# Mutating an antibody Fv against a DUF4625 domain-containing protein

The surface covered by this antibody Fv consisted mostly of β-strands, rich in tyrosines and interspersed with aliphatic and acidic side chains. It belonged to a DUF4625 domain-containing protein from Bacteroidota. All structures and binding effects here were computed rather than measured, so experiments might show otherwise.

Target: MKYFIPLLLAVFLITACNDDDDYDEHDYHLEYIATASVDLPDEFIYGNYYKIKGTIELPNTCYFYYNQYDYFYEGTTRLIYPIAHVDDGVSCDDEVSIAEFVIPVHALQQETYIFKFYTGEDESGEDTFLTLEVPVVIN

Starting antibody: VH: EVQLVQSGAEVKKPGASVKVSCKASGYTFTDYDMHWVRQAPGQGLEWIGGIDPEDGKYVYRRKFQGRVTMTADTSTSTVYMELSSLRSEDTAVYYCAREGWFSGFDVWGQGTLVTVSS VL: DVQVTQSPSSLSASVGDRVTITCRSSQSAPRVSLSNMLSWYLHKPGKAPQLLIYEASNRASGVPDRFSGSGSGTDFTLTISSLQPEDFATYYCMQDSIIPRTFGQGTKVEIK

Residues are numbered sequentially along each chain, not by an antibody convention. Each design was built on and compared with the reference, the best design up to that point.

## Heavy-chain Asp31Tyr + light-chain Ser33His + Ile98Met

Heavy-chain Asp31 grazed target Lys2, light-chain Ser33 in CDR-L1 brushed target Tyr32, Asp70 and Phe72, and light-chain Ile98 in CDR-L3 rested against target Leu30, Gln68 and Ile83. The prediction for the three mutations was a large loss of affinity. No reliable complex emerged to show which was responsible, and the starting antibody remained the reference.

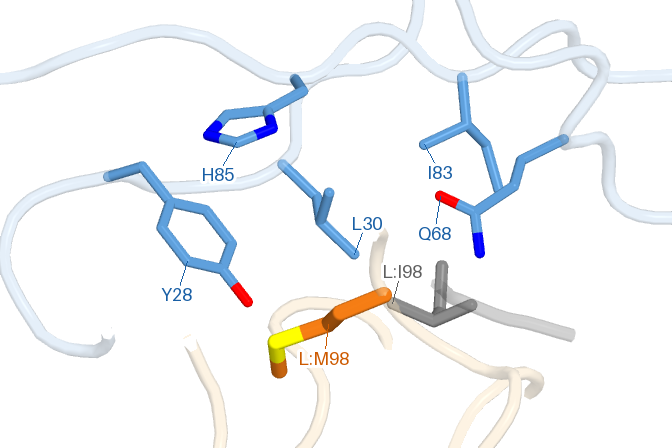
Light-chain Ile98Met, with the old side chain gray, the new one orange, and target Tyr28, Leu30, Gln68, Ile83 and His85 blue. Throughout, dashed lines are the polar contacts of just the one model drawn; some don't hold up in repeat predictions, and the text doesn't count them.

## Heavy-chain Tyr32Leu + light-chain Val32Ile + Ile98Val

Heavy-chain Tyr32 in CDR-H1 made no lasting contact, while light-chain Val32 nestled among target Leu30, Glu31, Tyr32 and Ile83, sharing a patch with light-chain Ile98. Altering all three loosened the modelled grip. The antibody shifted, its light-chain Ile99 gaining a backbone hydrogen bond to target His85. Ile32 kept valine's partners, but Val98 reached only target Leu30, so reduced packing may have contributed.

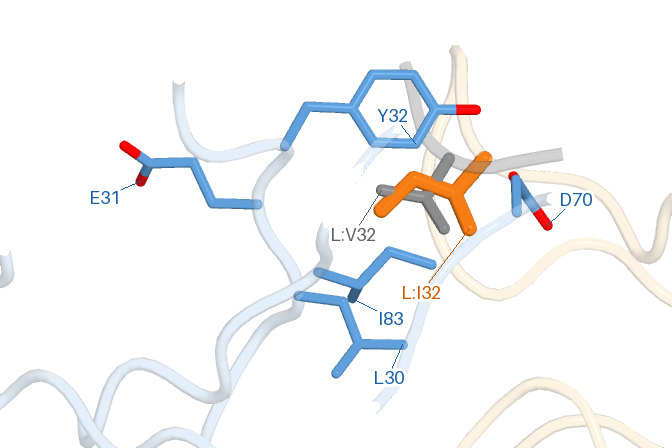
Light-chain Val32Ile among target Leu30, Glu31, Tyr32, Asp70 and Ile83.

## Heavy-chain Asp33Glu

This mutation lengthened an acidic CDR-H1 side chain that had no consistent partner. Relative to the reference, predicted binding was about the same. In a shifted pose, Glu33 lay against target Phe4 and hydrogen-bonded to its backbone. These contacts apparently brought little net benefit, and the mutation was not kept.

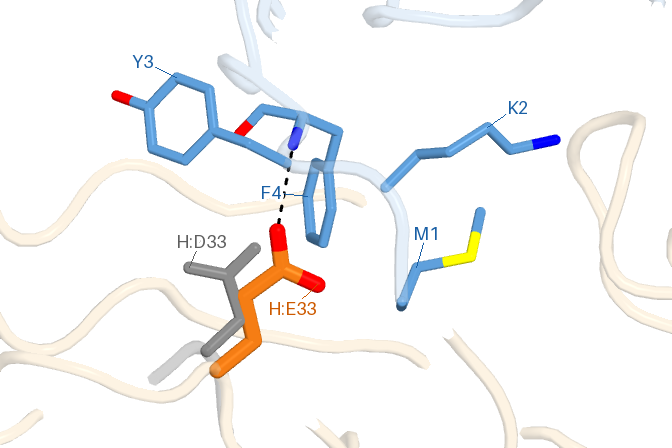
Heavy-chain Asp33Glu beside target Met1, Lys2, Tyr3 and Phe4.

## Heavy-chain Phe102His + light-chain Ile98Leu

Heavy-chain Phe102 in CDR-H3 leaned on target Tyr49 and His106, and light-chain Ile98 on target Leu30, Gln68 and Ile83. Computed affinity worsened. His102 only skimmed target His106 and Leu108, and Leu98 lost target Gln68, although the repositioned antibody gained packing elsewhere. The smaller, more polar histidine may have suited the aromatic patch less well, but its effect was not isolated.

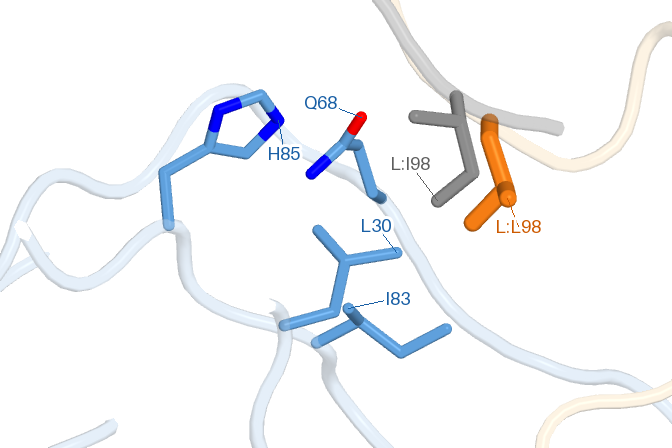
Light-chain Ile98Leu with target Leu30, Gln68, Ile83 and His85.

## Light-chain Leu34Gly

Leu34 in CDR-L1 hydrogen-bonded through its backbone to target Asp70. The antibody with glycine here was predicted to be a far weaker binder than the reference, and could not be placed reliably. Glycine can form the same bond, but its flexibility may have unsettled the loop that presented it.

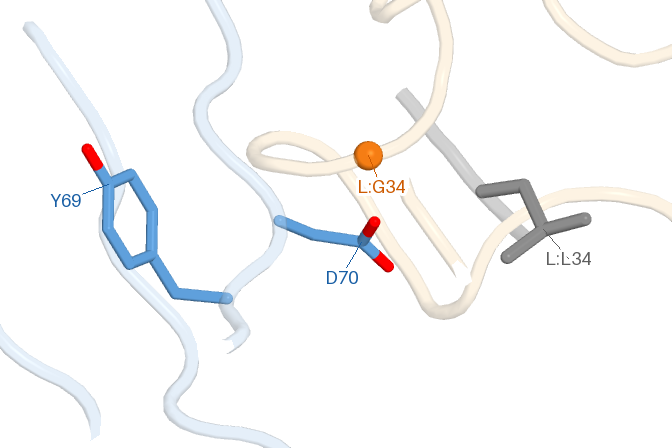
Light-chain Leu34Gly, laid onto the reference pose, near target Tyr69 and Asp70.

## Light-chain Gln27Met + Ile99Tyr

Gln27 in CDR-L1 had no regular partner, whereas Ile99 in CDR-L3 lay against target Tyr66 and Gln68, with a backbone hydrogen bond to the latter. Once both mutations were made, the antibody was expected to grip more tightly, and it became the reference. Tyr99 preserved those contacts, Met27 stayed unengaged, and light-chain Ile98 lost target Ile83. A broad ring plausibly suited the target's tyrosine and glutamine better, though neither mutation was tested alone.

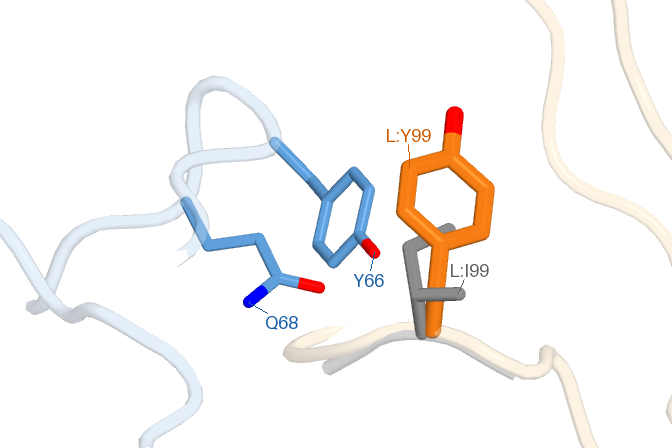
Light-chain Ile99Tyr beside target Tyr66 and Gln68.

## Heavy-chain Trp101Phe + light-chain Met27Gln + Ile98Val

Heavy-chain Trp101 in CDR-H3 covered target Tyr49, Lys51 and Pro104. Light-chain Met27 lacked a stable contact, and Ile98 met target Leu30 and Gln68. The likely result of replacing them, by computation, was a large loss of affinity.

The pose changed, and Phe101 exchanged target Lys51 for Val105 and His106. Heavy-chain Phe102 lost target Tyr49, and heavy-chain Arg62 lost a salt bridge to target Asp24. Since Val98 gained contacts, suspicion fell on the smaller ring at 101, without proof.

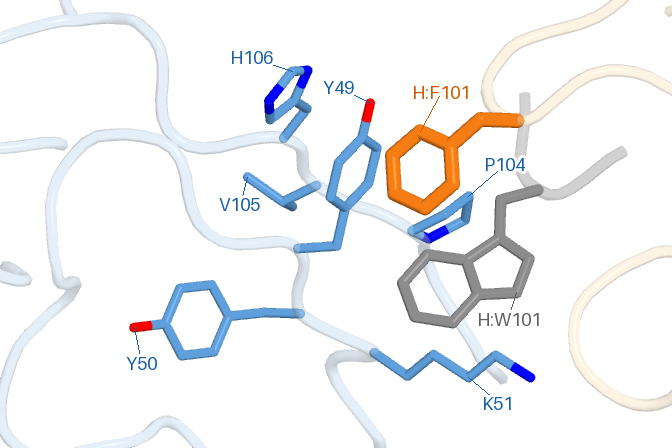
Heavy-chain Trp101Phe with target Tyr49, Lys51, Pro104, Val105 and His106.

## Light-chain Ile98Leu

Ile98, resting on target Leu30 and Gln68, was now exchanged alone for its isomer. The predicted grip was thereby loosened. Leu98 retained only target Leu30, the antibody moved, and light-chain Leu34 lost its backbone hydrogen bond to target Asp70. With size and hydrophobicity nearly constant, the position of the side-chain branch probably mattered.

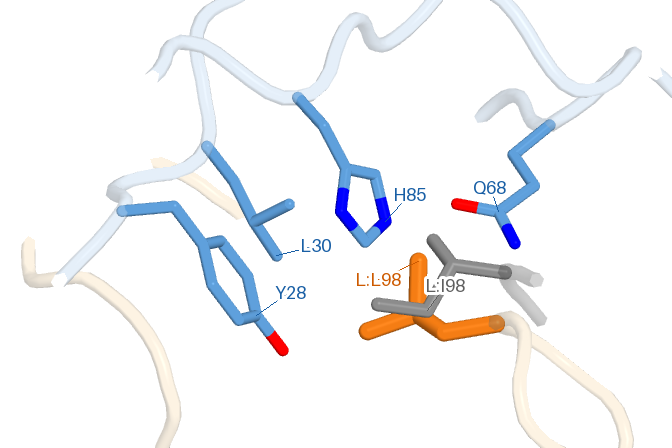
Light-chain Ile98Leu among target Tyr28, Leu30, Gln68 and His85.

## Light-chain Met37Lys

This mutation placed a positive charge in CDR-L1, where methionine had brushed target Tyr69. Modelled binding persisted essentially unchanged, and methionine was retained. Lysine made the same glancing contact, while a shift brought light-chain Ser35 against target Phe72. The position seemed too peripheral for the charge to matter.

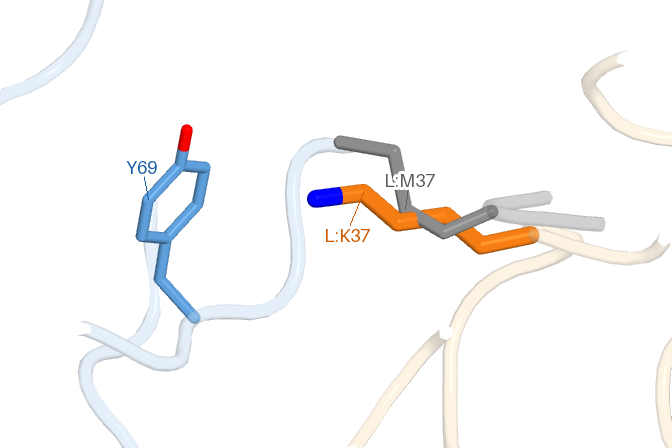
Light-chain Met37Lys near target Tyr69.

## Light-chain Val32Phe

An aromatic ring replaced the valine seated among target Leu30, Glu31, Tyr32 and Ile83. Predicted affinity fell. Phe32 reached the same residues, but the pose shifted and light-chain Leu34 and Ser35 lost their backbone hydrogen bonds to target Asp70. The extra bulk probably displaced CDR-L1.

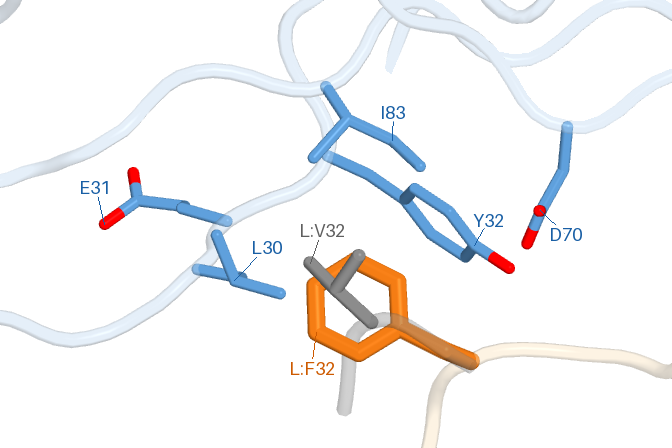
Light-chain Val32Phe with target Leu30, Glu31, Tyr32, Asp70 and Ile83.

## Light-chain Arg101Tyr

Arg101 in CDR-L3 had no persistent contact with the target. The antibody with tyrosine here was a stronger predicted binder and became the reference. Tyr101 only grazed target Gln68, but in the adjusted pose light-chain Ile98 gained packing against target Ile83 and His85. The benefit may therefore have been indirect, through better seating of the loop.

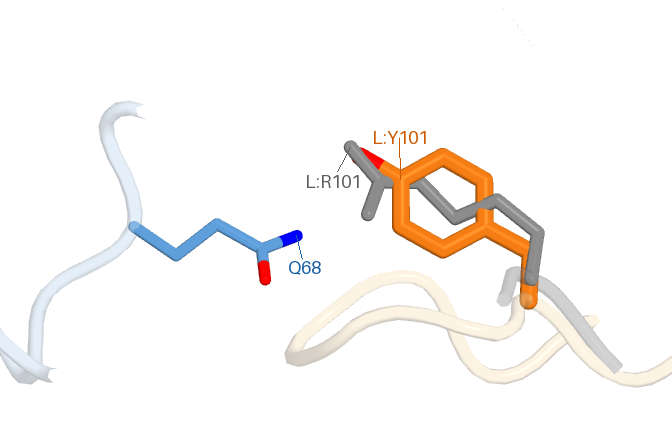
Light-chain Arg101Tyr near target Gln68.

## Light-chain Arg31Ala + Val32Asn + Ser97Leu

In this reference, Arg31 lightly touched target Tyr32, Ser97 skimmed target Gln68, and Val32 still sat against target Leu30, Glu31, Tyr32 and Ile83. Once all three were mutated, the expected grip was far looser, and no dependable pose was found. Placing polar asparagine on a largely hydrophobic patch was a plausible cause, though the other mutations could also have contributed.

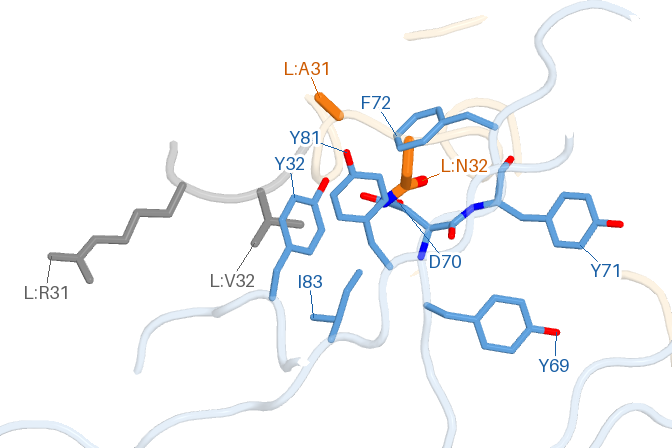
Light-chain Arg31Ala + Val32Asn, laid onto the reference pose, near target Tyr32, Asp70, Phe72 and Ile83.

## Heavy-chain Tyr58Ala + light-chain Met27Gln + Ser33Arg

Neither heavy-chain Tyr58 in CDR-H2 nor light-chain Met27 engaged the target steadily, while light-chain Ser33 made a backbone hydrogen bond to target Tyr32. The prediction was a gain in affinity, and this design became the reference. Arg33 kept that bond and reached target Phe72, although light-chain Ala29 lost target Leu30 as the antibody shifted. Arginine's long, flat-ended side chain suits aromatic rings, which may explain the gain, but the three mutations were not separated.

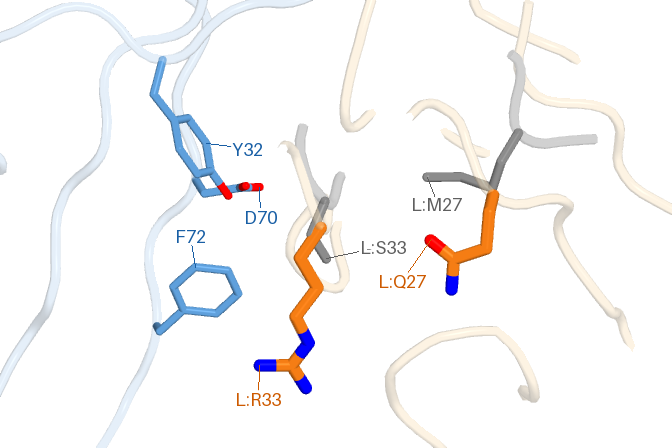
Light-chain Met27Gln + Ser33Arg with target Tyr32, Asp70 and Phe72.

## Light-chain Met37Lys, revisited

Lysine again replaced Met37, which now had no lasting contact. Relative to the reference, computed binding stayed about level. Lys37 merely brushed target Tyr69, again suggesting a peripheral position, and was not carried forward.

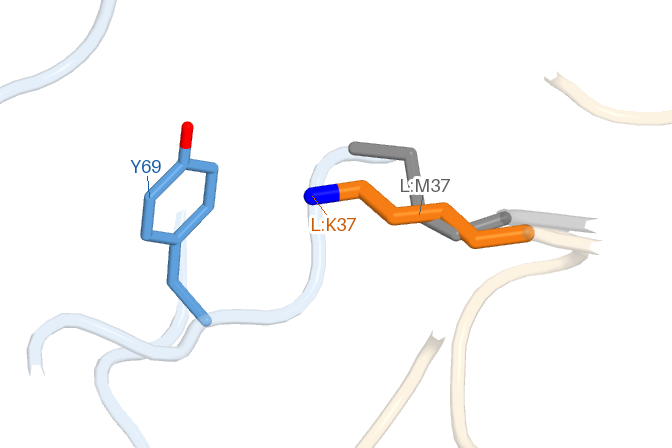
Light-chain Met37Lys beside target Tyr69.

## The accumulated mutations

The best design overall carried heavy-chain Tyr58Ala and light-chain Ser33Arg + Ile99Tyr + Arg101Tyr, with light-chain position 27 restored to glutamine. It was predicted to bind far better than the starting antibody, and its interface was modelled with confidence.

Final antibody: VH: EVQLVQSGAEVKKPGASVKVSCKASGYTFTDYDMHWVRQAPGQGLEWIGGIDPEDGKAVYRRKFQGRVTMTADTSTSTVYMELSSLRSEDTAVYYCAREGWFSGFDVWGQGTLVTVSS VL: DVQVTQSPSSLSASVGDRVTITCRSSQSAPRVRLSNMLSWYLHKPGKAPQLLIYEASNRASGVPDRFSGSGSGTDFTLTISSLQPEDFATYYCMQDSIYPYTFGQGTKVEIK

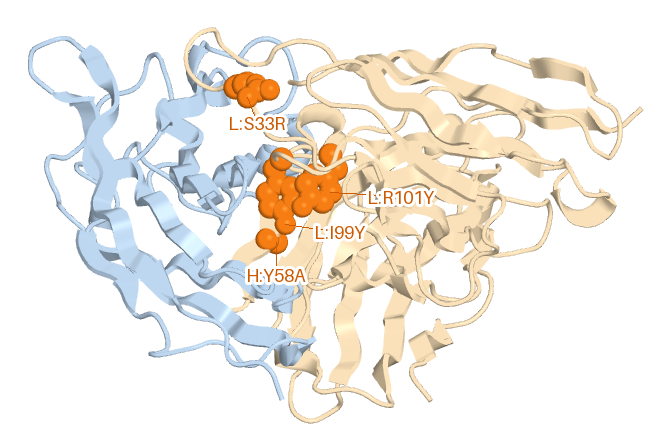
The whole final complex, with the target pale blue, the antibody pale orange, and side chains that differ from the start as orange spheres.

## What this target wants from a binder

The predictions favored an interface carried largely by the light chain. In CDR-L1, this meant compact Val32 against target Leu30 and Ile83, and backbone hydrogen bonds from Leu34 and Ser35 to target Asp70. The preferred design also had long, basic side chains nearby, with Arg31 bridging to target Glu121 and Asp127 and Arg33 lying on target Phe72. In CDR-L3, it had β-branched Ile98, aromatic Tyr99 against target Tyr66 and Gln68, and tyrosine rather than arginine at 101. From the heavy chain, the predictions favored retaining the large aromatics Trp101 and Phe102 over target Tyr49, Lys51 and Pro104 through His106.

They disfavored phenylalanine at light-chain 32, glycine at 34 and leucine at 98, each tested alone. Evidence against other replacements at light-chain 32 and 98, or smaller rings in CDR-H3, came only from combined mutations.